Target, the ATP-binding subunit ClpC of the ATP-dependent Clp protease from Amycolatopsis marina (possibly a single domain): MLEILTDQARRAFVLAEEYASSLNHPYIGTEHVLVGLLDEGGTAACALESLGAGESTIRSGIEEIIGRGEPRTTSAAPWTKRTERVVRLAKAAAADEGREFVGTPHLLLGLLSDDDDAGVAVRVLGSLGVTKDAVQAALAA

Starting design, a 63-residue minibinder: SERLERERRRALRRLREATMVYLNALLLADDDEESQRAYREARRVYLERLEEYQEAERRVAAS

Here is the predicted structure of the unmutated complex.
């Protein structure tokens, strides 16, 4: 089987799951993936931090929009269709760079390539002026 | 109990393994039927493991 995710990308998904659980959300959405990228602290996190979109700012923005869920006895939750779409967009971003593997910078670009303005991650990043072009420039520096 | 915690940890490992297969199949899927079938099967298994882990969590919480 072809292994396509980097170690950093896999860790970001584990951290996204933990964040969703900490908010009692019965789903893993793009907003949780965004926080997972920041918690992981790798290439995507560095780009976001250089643009002023640090973890505390992003967490505050997300929690303002969606709040906490009802207390749950279980921590695990399924991925949303939007999250699946973003992951496929991340593959497209890696392919555009000629990369064999999907890493955290591609996941971040995938989040910013989603055309649906209703996604919480896109709304928070948009409110901070974080654009796909700005992220691409930060990743190139 | 100790046995219930061992069962929860085993279910978590199986879920994490299924999650990786599911993510890999999602990333590899394109328009061809073979890749779509692989994605659907990996997602089905992932959802089964998710439910199994949630049940193990509930049993620990009830003990």
């Amino acid at each position: 089987m072809l292994e396509i995710l980097t170690d950093q990308a896999r860790r970001a998904f584990v951290l996204a799951e933990e964040y969703a659980s900490s908010l009692n959300h019965p789903y893993i959405g793009t907003e949780h993936v965004l926080v997972g990228l920041l918690d992981e602290g790798g290439t995507a996190a560095c780009a976001l931090e250089s643009l002023g979109a640090g973890e505390s700012t992003i967490r505050s923005g997300i929690e303002e929009i969606i709040g906490r869920g009802e207390p749950r006895t279980t921590s695990a939750a399924p991925w949303t269709k939007r999250t699946e779409r973003v992951v496929r967009l991340a593959k497209a971003a890696a392919a555009d760079e000629g990369r064999e593997f999907v890493g955290t910078p591609h996941l971040l670009l995938g989040l910013l390539s989603d055309d649906d303005d209703a996604g919480v991650a896109v709304r928070v990043l948009g409110s901070l002026g974080v654009t796909k072009d700005a992220v691409q420039a930060a990743l190139a520096a | 109990s100790e046995r219930l915690e061992r069962e929860r940890r085993r279910a978590l490992r199986r879920l994490r393994e299924a999650t990786m297969v599911y993510l890999n199949a999602l990333l590899l899927a394109d328009d061809d039927e073979e890749s779509q079938r692989a994605y659907r099967e990996a997602r089905r298994v992932y959802l089964e493991r998710l439910e199994e882990y949630q049940e193990a969590e509930r049993r620990v919480a009830a003990s």

Two binder helices meet the site. Helix 1 lies against the target's N-terminal residues M1 to L5, its W79, and its helical residues R10, F13, E17 and E84 to K91. Helix 2 follows the target loop from T74 to P78 and also reaches target E84. All structures, and the effects of every sequence change, are computed rather than measured. Each step modifies the best design so far and is compared with it.

## Step 1: R16N and M20D

These helix 1 substitutions are predicted to boost binding and are kept. R16 gives up a salt bridge with target E17, and M20 its packing on target R10. Neither replacement makes a steady contact, so the contacts leave the gain unexplained.

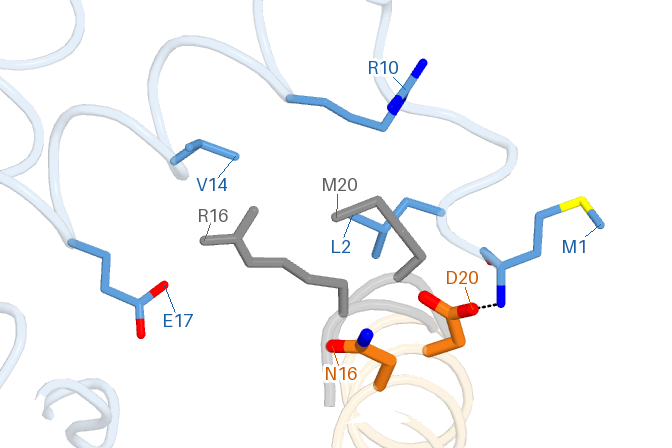
R16N and M20D near target R10 and E17, with old side chains gray, new ones orange and target residues blue. Each close-up shows one of several predicted models, with close polar atoms joined by dashes; only those that persist from model to model count as bonds in the text.

## Step 2: T19L and Q54R

Predicted binding improves, and both are carried forward. On helix 1, the larger, nonpolar L19 packs on target L5 and W79, where threonine had no steady contact. On helix 2, Q54 met only the target loop, whereas R54 forms a salt bridge with target E17 and hydrogen bonds with S21 and T74. Either could account for the gain. The pose also shifts, and binder R43 loses its salt bridge with target E84.

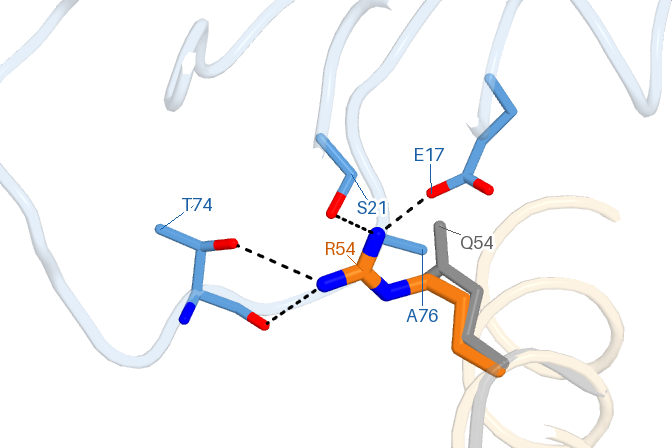
Q54R with target E17, S21, T74 and A76, the old binder laid onto the new pose.

## Step 3: D20R and L26H

This helix 1 pair is predicted to diminish binding sharply, leaving no reliable pose. In the best design so far, D20 now forms a salt bridge with target R10, and L26 packs on target E84 and R88. Reversing the charge beside R10 is a plausible cause, though the more polar histidine may contribute.

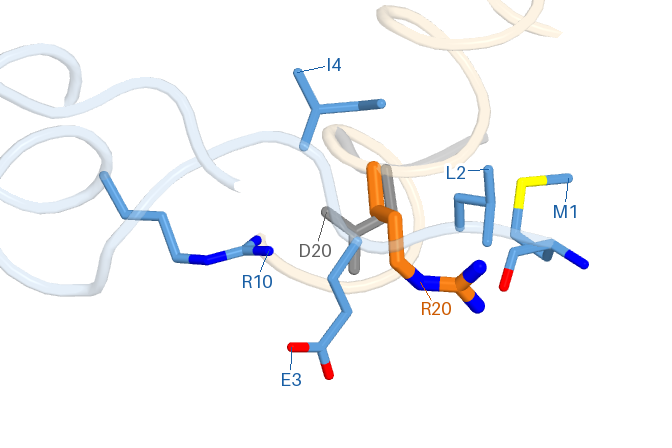
D20R near target E3 and R10, the variant laid onto the earlier pose.

## Step 4: L27W and R43Q

Predicted binding is essentially unchanged, and neither is adopted. W27 retains leucine's packing on target I4, R88 and K91 and adds V87 and V102. Q43, on helix 2, removes a positive charge near target K81 and grazes E84. Contacts lost at binder D20 and N24 may offset these apparent benefits.

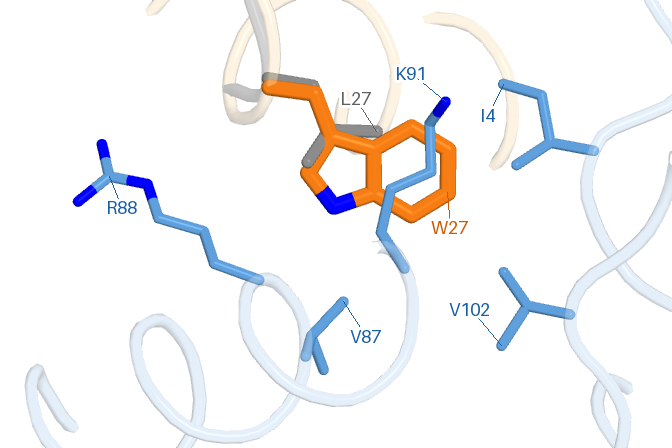
L27W among target I4, V87, R88, K91 and V102.

## Step 5: L19T and D20R

The pair is predicted to diminish binding greatly. T19 loses the packing on target L5 and W79, while R20 gives up the salt bridge with target R10 and only brushes it and M1. Both variants carrying D20R fare badly, consistent with charge repulsion, but neither isolates it.

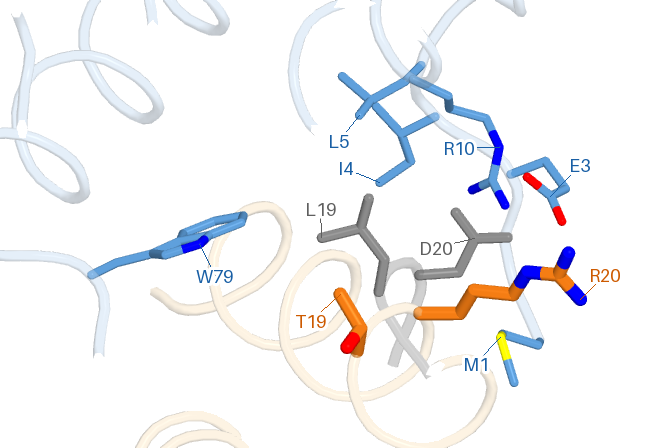
L19T and D20R with target L5, R10 and W79.

## Step 6: Y22E and L50M

A large drop in binding is predicted. Y22, on helix 1, packed on target W79 and hydrogen-bonded to E84; glutamate scarcely reaches W79 and is a poor partner for another acid. On helix 2, M50 packs on target V14 and E17, where leucine met E17 and A76. Binder L19 also loses its hold on W79.

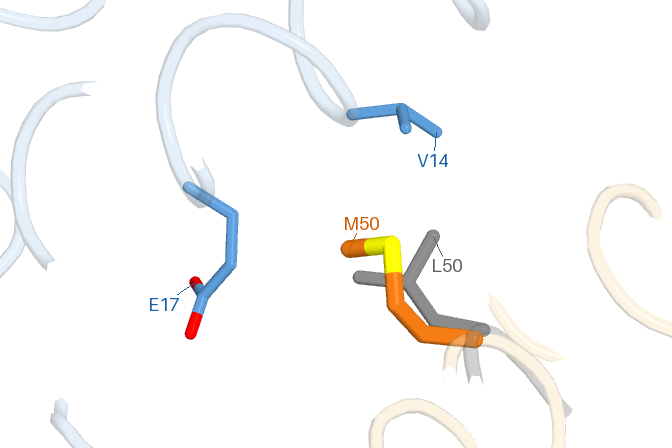
L50M with target V14 and E17, the old binder laid onto the new pose.

## Step 7: N24Q and R54Q

Together these are predicted to diminish binding, and the pose shifts. On helix 1, N24 packed on target M1 and hydrogen-bonded to the L2 backbone; the longer glutamine loses that bond and only skims M1 and I4. Q54 returns to the target loop, abandoning the links to E17 and S21.

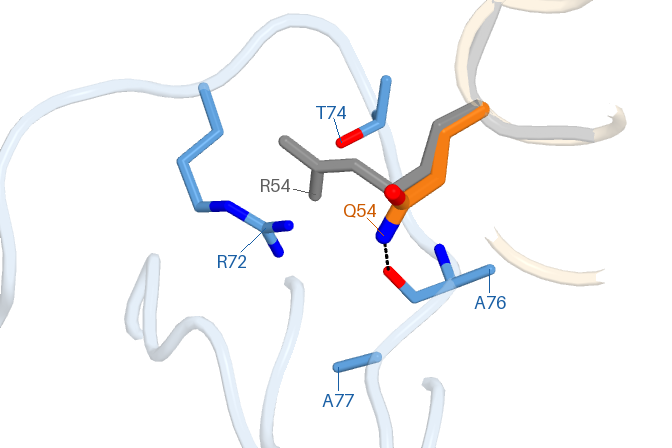
R54Q by target T74 and A76, the old binder laid onto the new pose.

## Step 8: Y22F, L27I and E51R

Predicted binding falls. F22 still packs on target W79 but lacks the hydroxyl that bonded to E84. I27 keeps target I4 and K91 but loses R88. On helix 2, R51 gives up glutamate's packing on target S75 and its hydrogen bond to the A76 backbone. Any of these losses could matter.

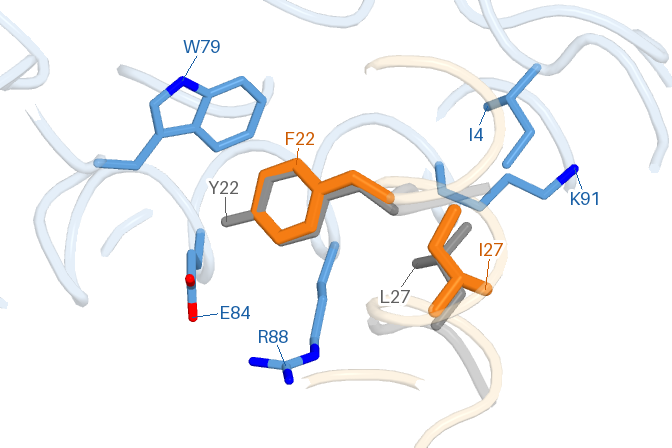
Y22F and L27I with target I4, W79, E84, R88 and K91.

## Step 9: L19F, D20Q and Y39M

This combination is predicted to diminish binding severely, with no dependable pose. Phenylalanine may crowd the space L19 fills at target L5 and W79, and neutral glutamine cannot form a salt bridge with target R10. On helix 2, methionine lacks the hydroxyl with which Y39 bonds to target K81 and E84.

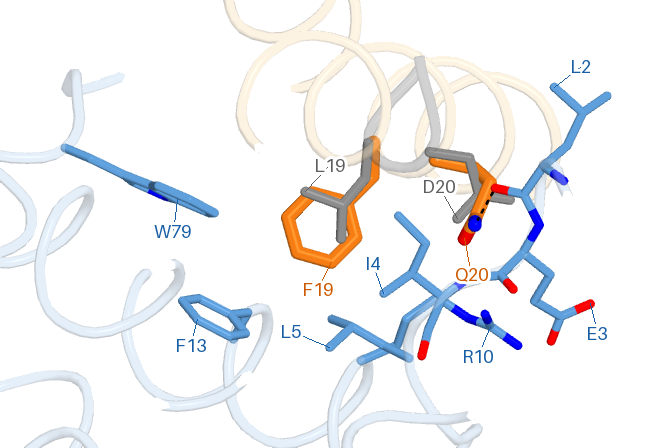
L19F and D20Q near target L5, R10 and W79.

## Step 10: E57D, A61R and S63Q

These C-terminal substitutions are predicted to boost binding, and all are retained. R61, on helix 2, forms a salt bridge with target E18, where alanine made no steady contact; this is the likeliest explanation. Position 57 remains an acid near E18, and position 63 has no lasting contact before or after.

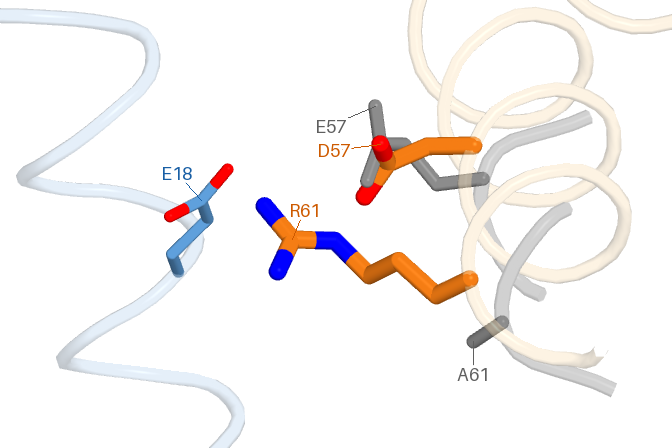
E57D and A61R beside target E18.

## Step 11: L47R and E51R

The two helix 2 arginines are predicted to diminish binding. R47 preserves leucine's packing on target P78 and adds a hydrogen bond to the A76 backbone. However, R51 loses glutamate's bond to that backbone, and binder R54 stops packing on A76, suggesting a poorer fit along the loop.

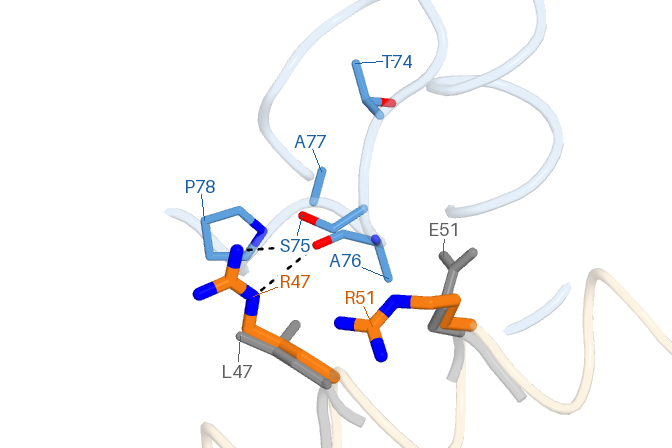
L47R and E51R along target T74 to P78.

## Step 12: L23F, Y46R and E51L

Weaker binding is predicted. On helix 1, F23 keeps target I4 and L5 but trades W79 for V87 and V102. On helix 2, R46 exchanges tyrosine's packing on W79 for a salt bridge with target E17 and a bond to the A77 backbone. L51 cannot hydrogen-bond to target A76 as glutamate did. The new contacts apparently do not make up for those lost.

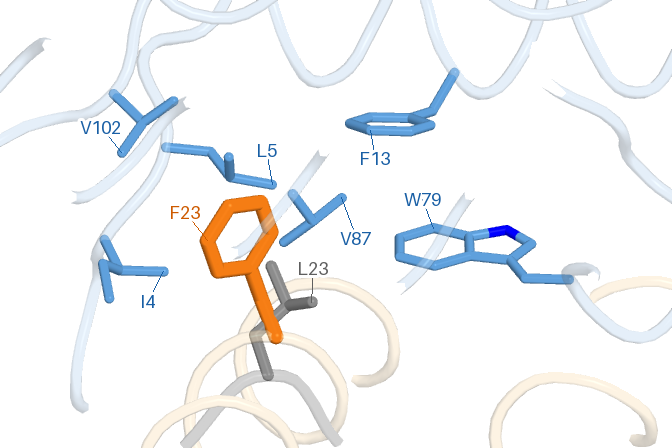
L23F among target I4, L5, W79, V87 and V102.

## Step 13: Y39W and R54A

Predicted binding drops steeply, and the binder has no well-defined placement. Alanine cannot reproduce R54's links to target E17, S21 and the loop. Tryptophan is bulkier than Y39 and lacks the hydroxyl that served target K81 and E84.

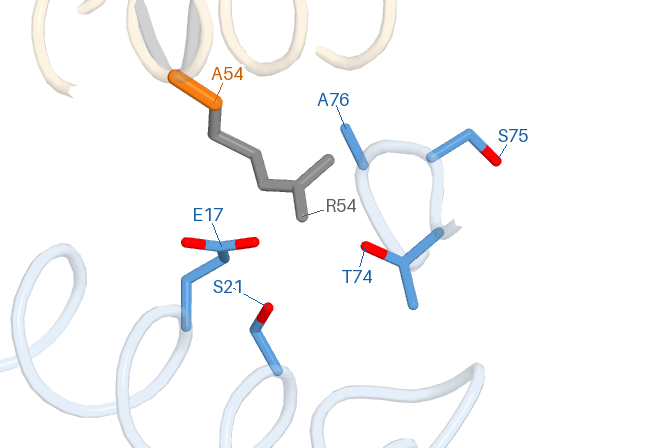
R54A near target E17, S21 and T74, the variant laid onto the earlier pose.

## Step 14: N16D and Y22R

These are predicted to diminish binding greatly, again without a reliable pose. N16 bonds to target R10 through its backbone, which aspartate could in principle also do. Losing Y22's ring against target W79 therefore seems the likelier cause.

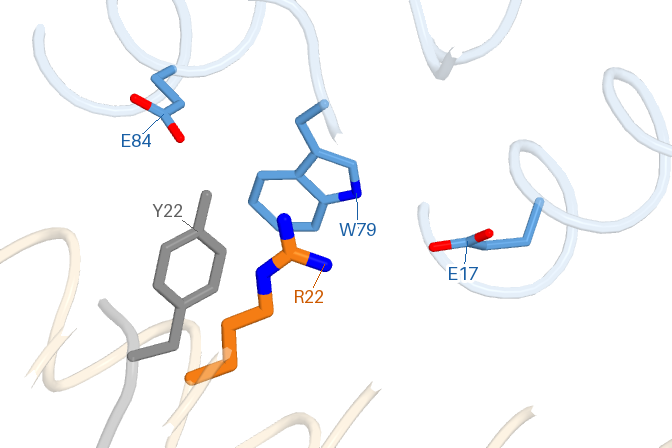
Y22R near target E17, W79 and E84.

## Step 15: N16K and R43K

The lysines are predicted to diminish binding. R43 sat near the like-charged target K81, whereas K43 forms a salt bridge with E84. However, binder Y39 loses its bond to K81, and K16 replaces a backbone bond to target R10 with a positive charge packed against it, which may outweigh the new bridge.

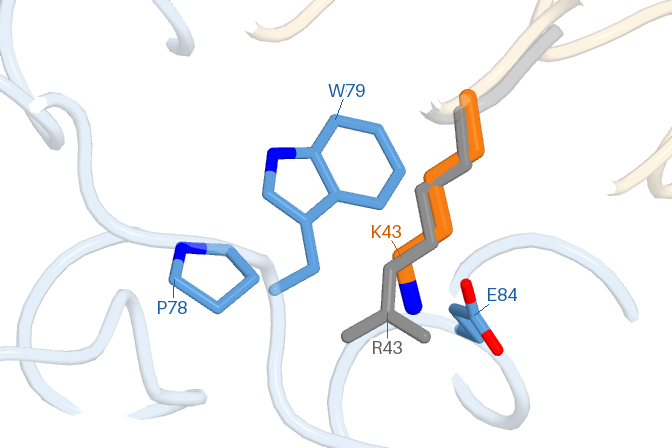
R43K near target P78, W79 and E84.

## Step 16: L12N, N24D and R43H

The predicted loss of binding is large, and no credible pose remains. L12, on helix 1, only grazed target V14, and R43 lay near target K81. Aspartate at 24 lacks the amide that probably donates a hydrogen bond to the target L2 backbone, making it a reasonable suspect.

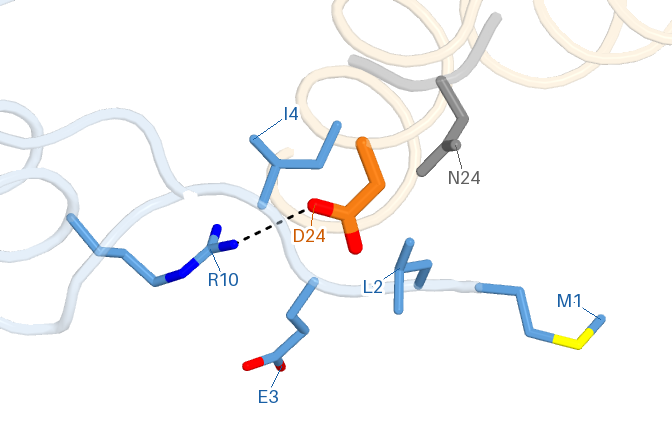
N24D beside target M1, L2 and E3.

## Step 17: L28N and L50M

This pair is predicted to boost binding and is kept. Position 28, on helix 1, has no steady contact either way, and M50 packs on target E17 and A76 as leucine did. Binder E51 gains packing on target S75, but the contacts explain little. The result points to Y22E as the main liability in step 6.

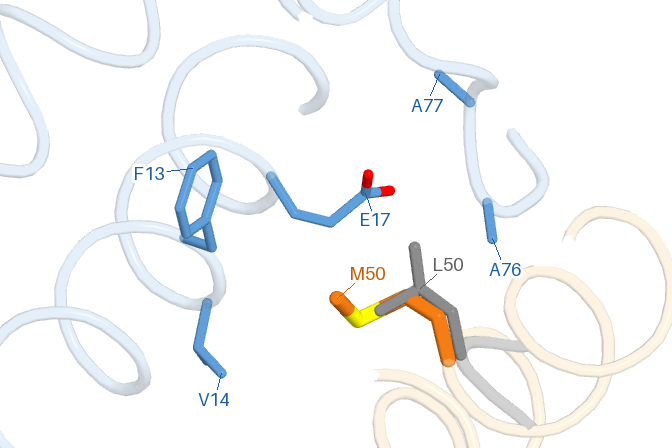
L50M with target V14, E17 and A76.

## Step 18: L26F and L47N

Binding is predicted to stay about level, so neither is adopted. F26 packs on target E84 and R88, where leucine packed on E84 and made a backbone bond to R88. N47 exchanges packing on target P78 for glancing loop contacts, and binder R54 loses bonds to T74 and S75. Gains and losses may cancel.

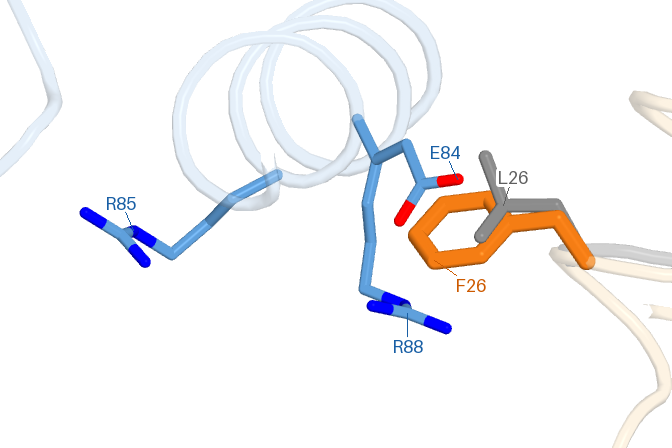
L26F with target E84, R85 and R88.

## The final design and what the target wants

The best design overall, from step 17: SERLERERRRALRRLNEALDVYLNALLNADDDEESQRAYREARRVYLERMEEYREADRRVRAQ

It carries R16N, T19L, M20D, L28N, L50M, Q54R, E57D, A61R and S63Q. Its interface is confidently modelled, and it is predicted to bind far better than the start.

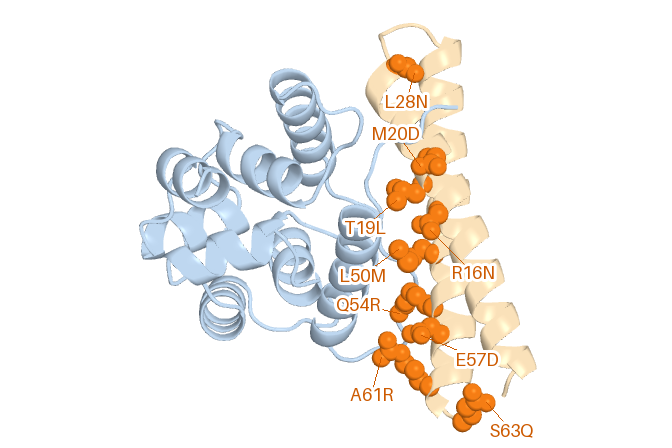
The final complex, with target pale blue, binder pale orange and side chains that differ from the start as orange spheres.

Because substitutions came in groups, single-position preferences are inferences. On helix 1, the predictions favor leucines at 19 and 23 against target L5 and W79, and hydrophobic side chains at 26 and 27, where larger rings appear tolerated without net gain. They also favor aspartate at 20 facing target R10, asparagine at 24 for the target L2 backbone, and tyrosine at 22 spanning target W79 and E84.

On helix 2, they favor tyrosine at 39 for target K81 and E84, tyrosine at 46 on W79, methionine or leucine at 50, glutamate at 51 along the loop, and arginines at 54 and 61 for target E17 and E18.

The predictions argue against positive charge at binder positions 16 and 20 beside target R10, charged replacements for Y22, shortening R54, and trading away packing on target W79 for contacts elsewhere.